Engineer: The target is the bacterial acyl-CoA thioester hydrolase YbgC: MKVEPAEQSESIRPFSIRVRVYYEDTDAAGVVYYANYLKFMERARTDHLRSMGIHHGDQKSGENLAFVVVNADISYHKPARLDDELWVSSALPELGRSALVFEQQVRRDGAEGELLCSGRIRAACVYADSLKPRSLPAIMRVSKESN

The starting design is a 94-residue minibinder: MKITIKVKIKYNGKEYPGSKTFDKDEEITLSASLSPYIDEDGKIKYSFELRFDDDEAIKIAIDTNGKPLNLSEYTKLLIEILESLTIEVEEVEE

Predicted structure:
Amino acid sequence: MKVEPAEQSESIRPFSIRVRVYYEDTDAAGVVYYANYLKFMERARTDHLRSMGIHHGDQKSGENLAFVVVNADISYHKPARLDDELWVSSALPELGRSALVFEQQVRRDGAEGELLCSGRIRAACVYADSLKPRSLPAIMRVSKESN
Amino acid sequence: MKITIKVKIKYNGKEYPGSKTFDKDEEITLSASLSPYIDEDGKIKYSFELRFDDDEAIKIAIDTNGKPLNLSEYTKLLIEILESLTIEVEEVEE
């Protein structure tokens, strides 16, 4: 399905990916290891940035850019189990000049499903070699400046 | 009836246990955070914390040799710590 462009003030569906829980994700009781939620969330963040034109491999040679984590909090509400289909969201509610915040949810079966895990990560954009603050990549800043 | 939830993390060859006793029907949220701080020598370090709701269960001070972690390194560190997490639930005799 093609997503229609929308005005900045209209609702924008959060970026998401779907993840099926396999045996390798779970302990002997069929419950997802807590560390694996972080892996699912990281995939969602990576794909989210890719959808904005930001690729890890494309940034390594010319950008001198890194994101330093200022804070991360993860909360585990209810277990995901073998064979669950997970909706893993990634939203960027805060995009500053040099910093961003990811907010992420893991839900069973879809965006309206049971909340299993939630996370919030605040990161600062820095020059990779000096760790001094720098502006976010231009493609991320364009949407912010136009409003 | 009460239950005791015991958690354990193994990190850098050390074991970090934690536990708390709850009423059987209590809903408990397990939360993890990893946050930088500046130590007494002015070097950046990280504090990992695992909590039952707002109560600390495990706290680990992590030395990154004075270097802040980027987003990828932060994620890998959290995964490394949490991959060892074990949880046991025991009934408490009255």

Where do they meet?

Analyst: Binder residues 30 to 36 pair with an exposed target strand around A72, I74 and Y76. The binder's helix lies against target A35, L38, K39, E42 and R45, while the loop before it meets target F67 to V69. Every structure and binding outcome here comes from computation, not measurement.

Engineer: The first trial is I87W. Binder I87 sits on a strand and rests against target Y34. What does tryptophan do?

Analyst: It is predicted to be neutral. The larger ring only grazes target Y34, while binder L82 picks up target L38. Extra bulk seems to offer little here, and I87 stays.

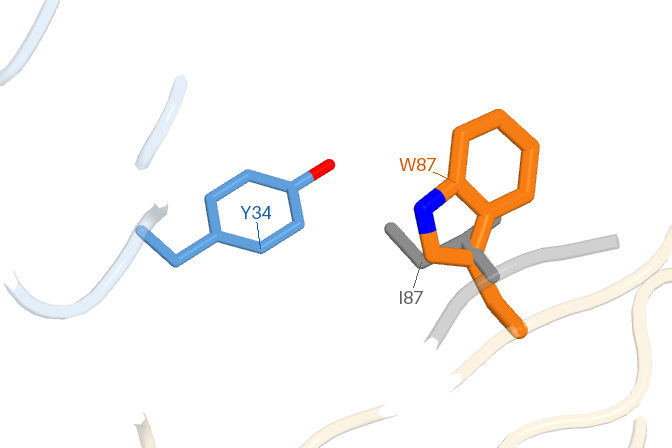
I87W near target Y34, with the old side chain gray, the new one orange and target residues blue. These views use one predicted model apiece and draw its polar contacts as dashes; the discussion ignores those that don't recur across predictions.

Engineer: What about T29D with L71W? Binder T29, in a loop, skims target S75 to H77. Helix residue L71 lies against target F67 and V69 and shares a backbone hydrogen bond with F67.

Analyst: Predicted affinity is essentially unchanged, so neither is kept. D29 hydrogen-bonds to target H77, and W71 reaches target R45 and F102. However, the binder loses its backbone bonds to target F67 and V69, and T75's bond to target R45. Gains and losses may cancel.

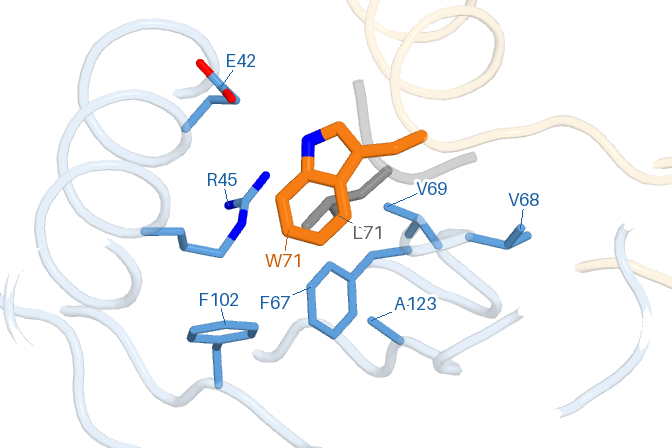
L71W among target E42, R45, F67, V68, V69, F102 and A123.

Engineer: And S31P? That serine, in the binder's pairing strand, hydrogen-bonds to target S75.

Analyst: This substitution is predicted to be strongly deleterious and is dropped. Proline makes little contact, and binder L30 comes off target Y34. With a constrained backbone and no amide hydrogen, proline probably distorts the strand.

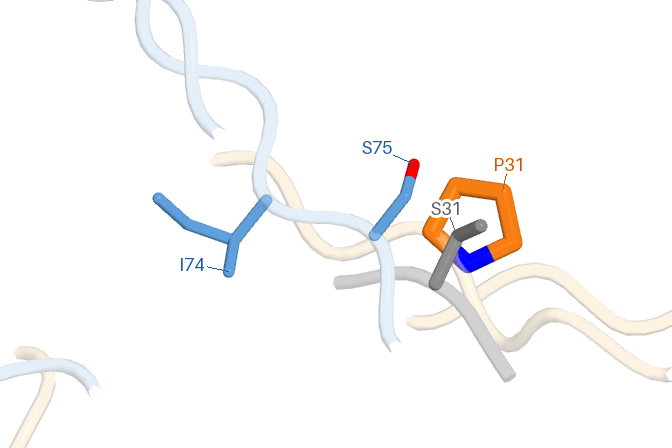
S31P beside target I74 and S75.

Engineer: How does L78R fare? The leucine in the binder's helix meets target L38.

Analyst: It is expected to hurt badly, so L78 stays. No reliable bound arrangement emerges, leaving no new contacts to read. A plausible cause is the cost of burying a charge against a hydrophobic patch.

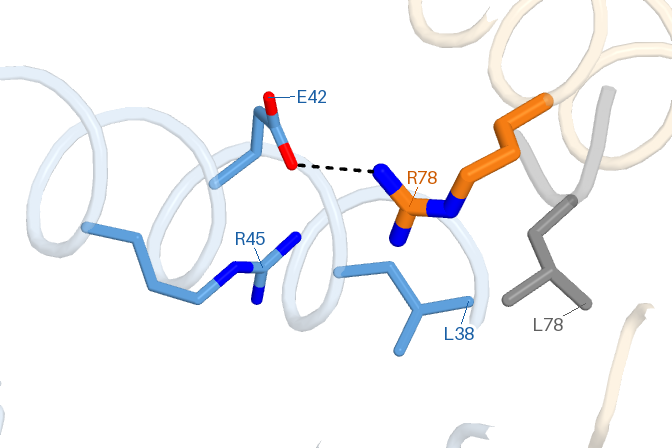
L78R with target L38, E42 and R45.

Engineer: Suppose T29N is made alone, at the binder position that skims target S75 to H77?

Analyst: The prediction is neutral, and T29 remains. Asparagine is just as loosely engaged, suggesting a peripheral position. Binder S31 also trades its hydrogen bond to target S75 for simple contact, at no apparent cost.

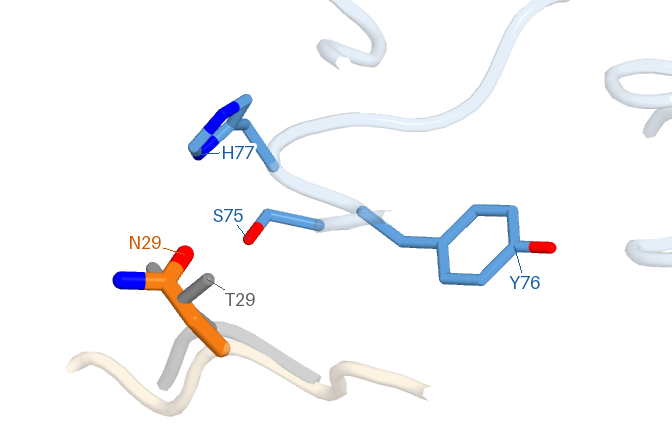
T29N near target S75, Y76 and H77.

Engineer: What happens with I79V? The binder's isoleucine leans from the helix onto target L38 and K39.

Analyst: Predicted affinity increases, and this becomes the working design. Valine touches the same residues, so the contacts don't explain the gain. Being a carbon smaller may let it sit more comfortably.

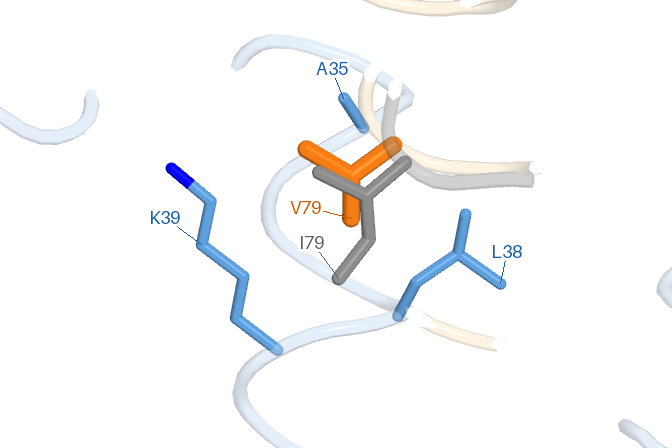
I79V against target A35, L38 and K39.

Engineer: Take A32S with P68T. Binder A32 pairs through its backbone with target I74, and loop residue P68 contacts target V68 and L131.

Analyst: The pair is predicted to be neutral and is not carried forward. S32 keeps the pairing and adds a hydrogen bond to target Y76. T68 retains only target V68, and binder S31 loses its bond to target S75. These changes may offset one another.

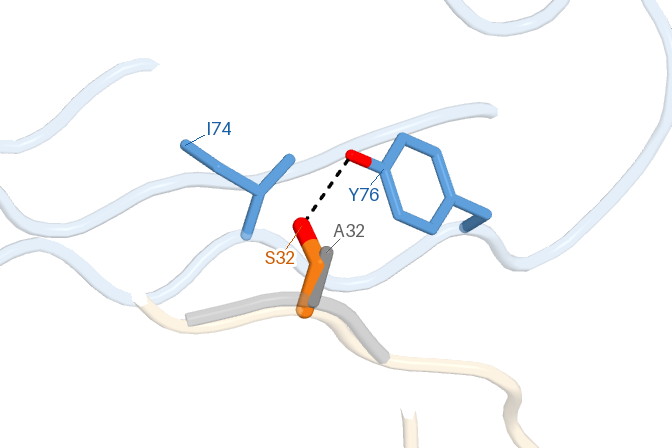
A32S beside target I74 and Y76.

Engineer: Does S72Q matter? That serine in the binder's helix has no consistent target partner.

Analyst: It is expected neither to help nor to hurt, so serine stays. Glutamine finds no lasting partner either, probably because the side chain faces solvent.

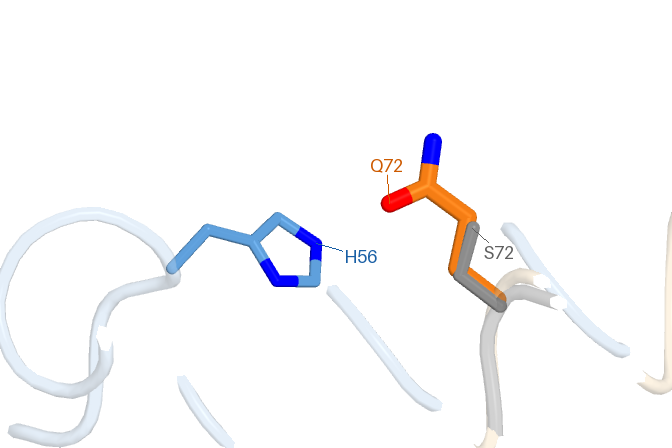
S72Q near target H56.

Engineer: What of L30I with A32M in the binder's strand? L30 touches target Y34 and pairs with target Y76, while A32 pairs with target I74.

Analyst: Predicted affinity holds about level, and the working design stands. Both backbone pairings survive, I30 still touches target Y34, and M32 reaches target Y76, though binder S31's bond to target S75 goes. Pairing through the backbone likely explains the tolerance for different side chains.

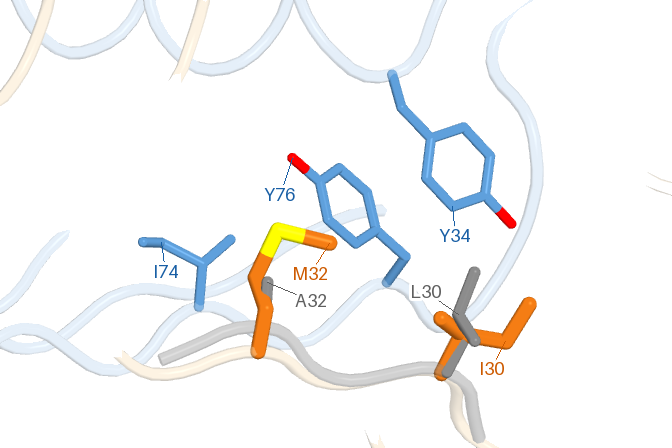
L30I and A32M with target Y34, I74 and Y76.

Engineer: Consider S33A with L71G. Binder strand residue S33 touches target D73, and L71 holds target F67 by side chain and backbone.

Analyst: Together they are predicted to be severely deleterious, and both are discarded. A33 still touches target D73, but G71 loses target F67, and binder P36 and P68 leave their partners. I suspect glycine removes a hydrophobic anchor and loosens the helix, though the trial doesn't isolate it.

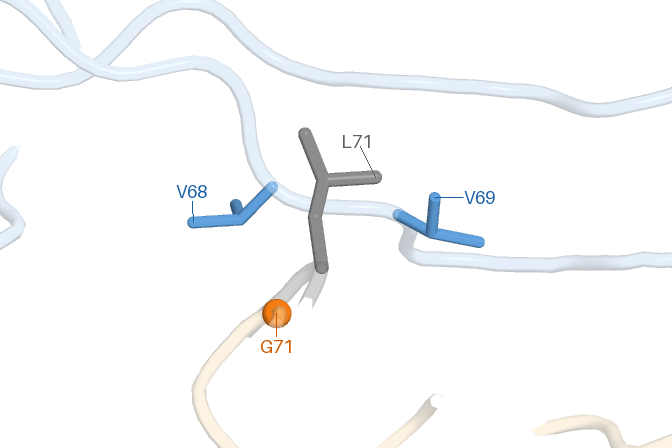
L71G near target V68 and V69, with the old binder laid onto the new pose.

Engineer: And S31G with L71A? Binder S31 touches and hydrogen-bonds to target S75, while L71 again starts on target F67.

Analyst: Predicted affinity decreases sharply, so neither is kept. G31 hardly meets the target, A71 contacts target V68 instead of F67, and binder P68 and L69 lose their hold. Both combinations that shrink position 71 fare poorly while the one with tryptophan is tolerated, suggesting a need for bulk. Glycine may also destabilize the strand.

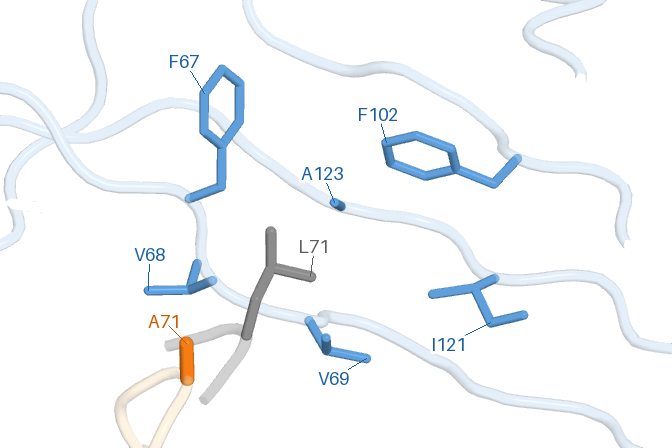
L71A among target F67, V68, V69, F102, I121 and A123.

Engineer: What does Y74A do? This tyrosine in the binder's helix contacts target V69, A72 and I121.

Analyst: It is predicted to be beneficial and joins V79 in the working design. Alanine keeps only target V69, so added contact is not the explanation. Perhaps the ring crowds the interface, and removing it lets the helix settle.

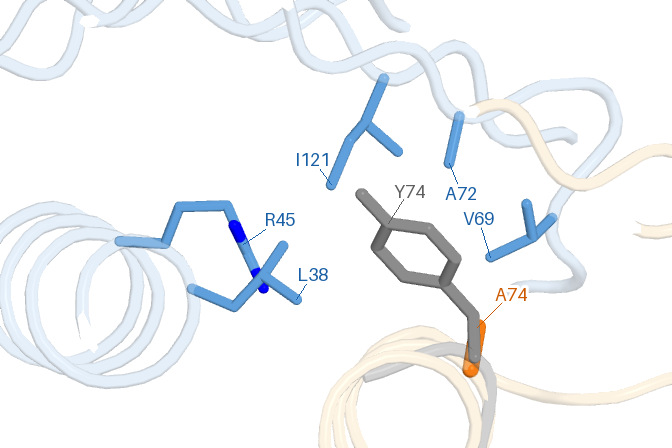
Y74A with target L38, R45, V69, A72 and I121.

Engineer: How about L69I? That binder loop residue makes a backbone hydrogen bond with target V69.

Analyst: No real change is predicted, and leucine stays. Isoleucine preserves the bond, which presumably depends little on the side chain.

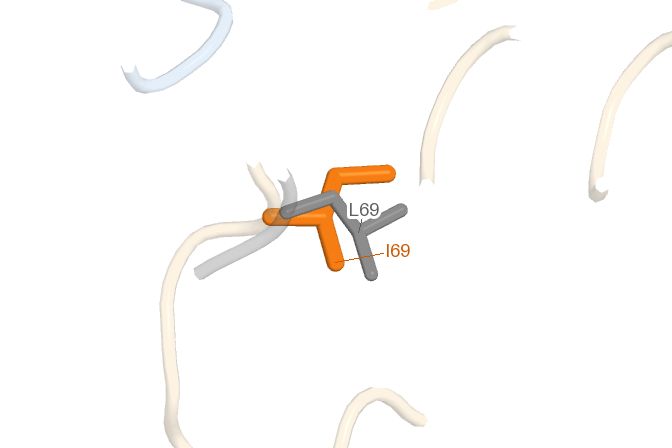
L69I, with no target residue close enough to be drawn.

Engineer: And its neighbor, N70L? The binder's asparagine only brushes target F67 to V69.

Analyst: That is also predicted to be neutral and is left out. Leucine brushes target A66 and L131 as well, apparently without finding a pocket. Binder L71 gains target I121, but P68 loses target L131, and L82 replaces L78 on target L38.

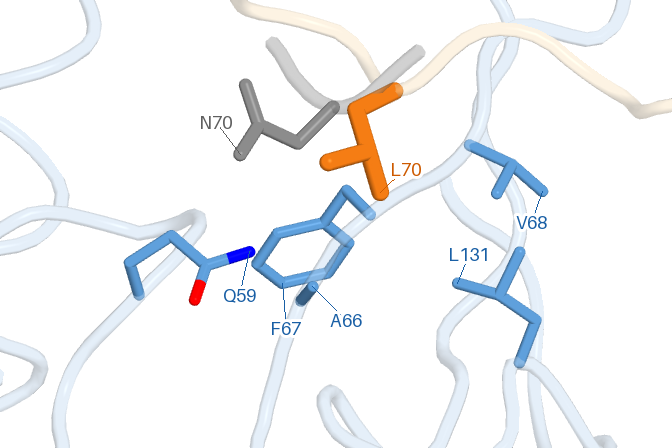
N70L near target Q59, A66, F67, V68 and L131.

Engineer: What about P36M with T75N? Binder strand residue P36 rests on target V70. Helix residue T75 touches target E42 and hydrogen-bonds to target R45.

Analyst: The pair is expected to help, and both enter the working design. M36 adds a backbone hydrogen bond with target V70, plausibly because it has the amide hydrogen proline lacks. N75, whose side chain can both donate and accept, bonds to target E42, R45 and the backbone of L38. Binder L34 also gains a bond to target N71. Neither substitution can be credited alone.

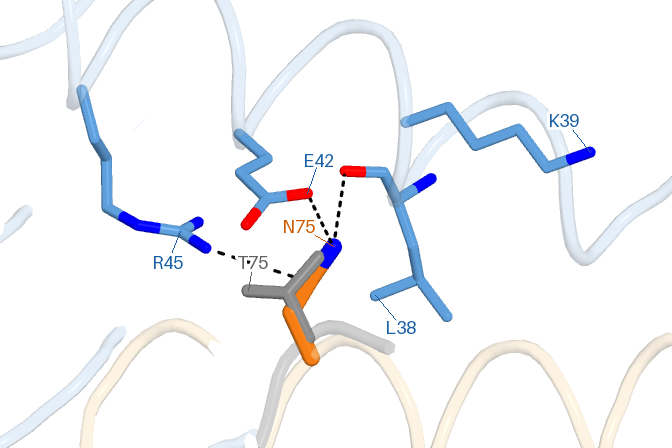
T75N among target L38, K39, E42 and R45.

Engineer: Which design comes out best overall?

Analyst: The one combining P36M, Y74A, T75N and I79V, with a confidently modelled interface and predicted binding far better than the start: MKITIKVKIKYNGKEYPGSKTFDKDEEITLSASLSMYIDEDGKIKYSFELRFDDDEAIKIAIDTNGKPLNLSEANKLLVEILESLTIEVEEVEE

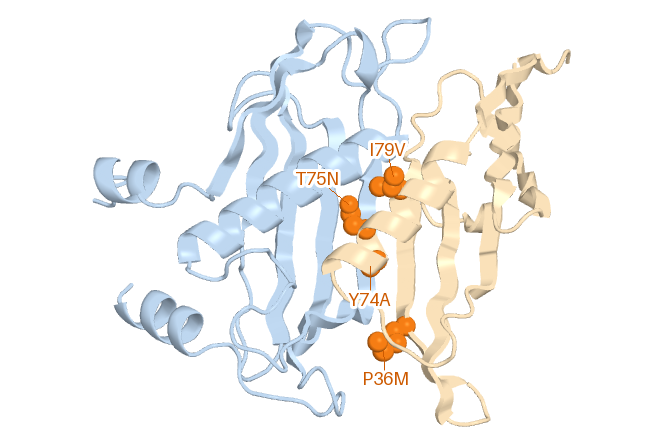
The final complex, with the target pale blue, the binder pale orange and side chains that differ from the start as orange spheres.

Engineer: So what does this target want?

Analyst: The predictions favor a regular binder strand from 30 to 36, paired with target V70 through Y76, and backbone bonds from binder 69 and 71 to target V69 and F67. In the binder's helix, they favor a large hydrophobe at 71, a small residue at 74, leucine at 78 and valine at 79 against target L38. Asparagine at 75, facing target E42 and R45, is favored together with methionine at 36. Binder L82, L85 and I87 cover target A35 and Y34, and E83 forms a salt bridge with target K39, though their importance is not isolated.

The predictions argue against proline at binder 31, arginine at 78 and, less certainly, glycine at 31 or a tiny residue at 71. Extra contacts alone do not reliably raise predicted affinity.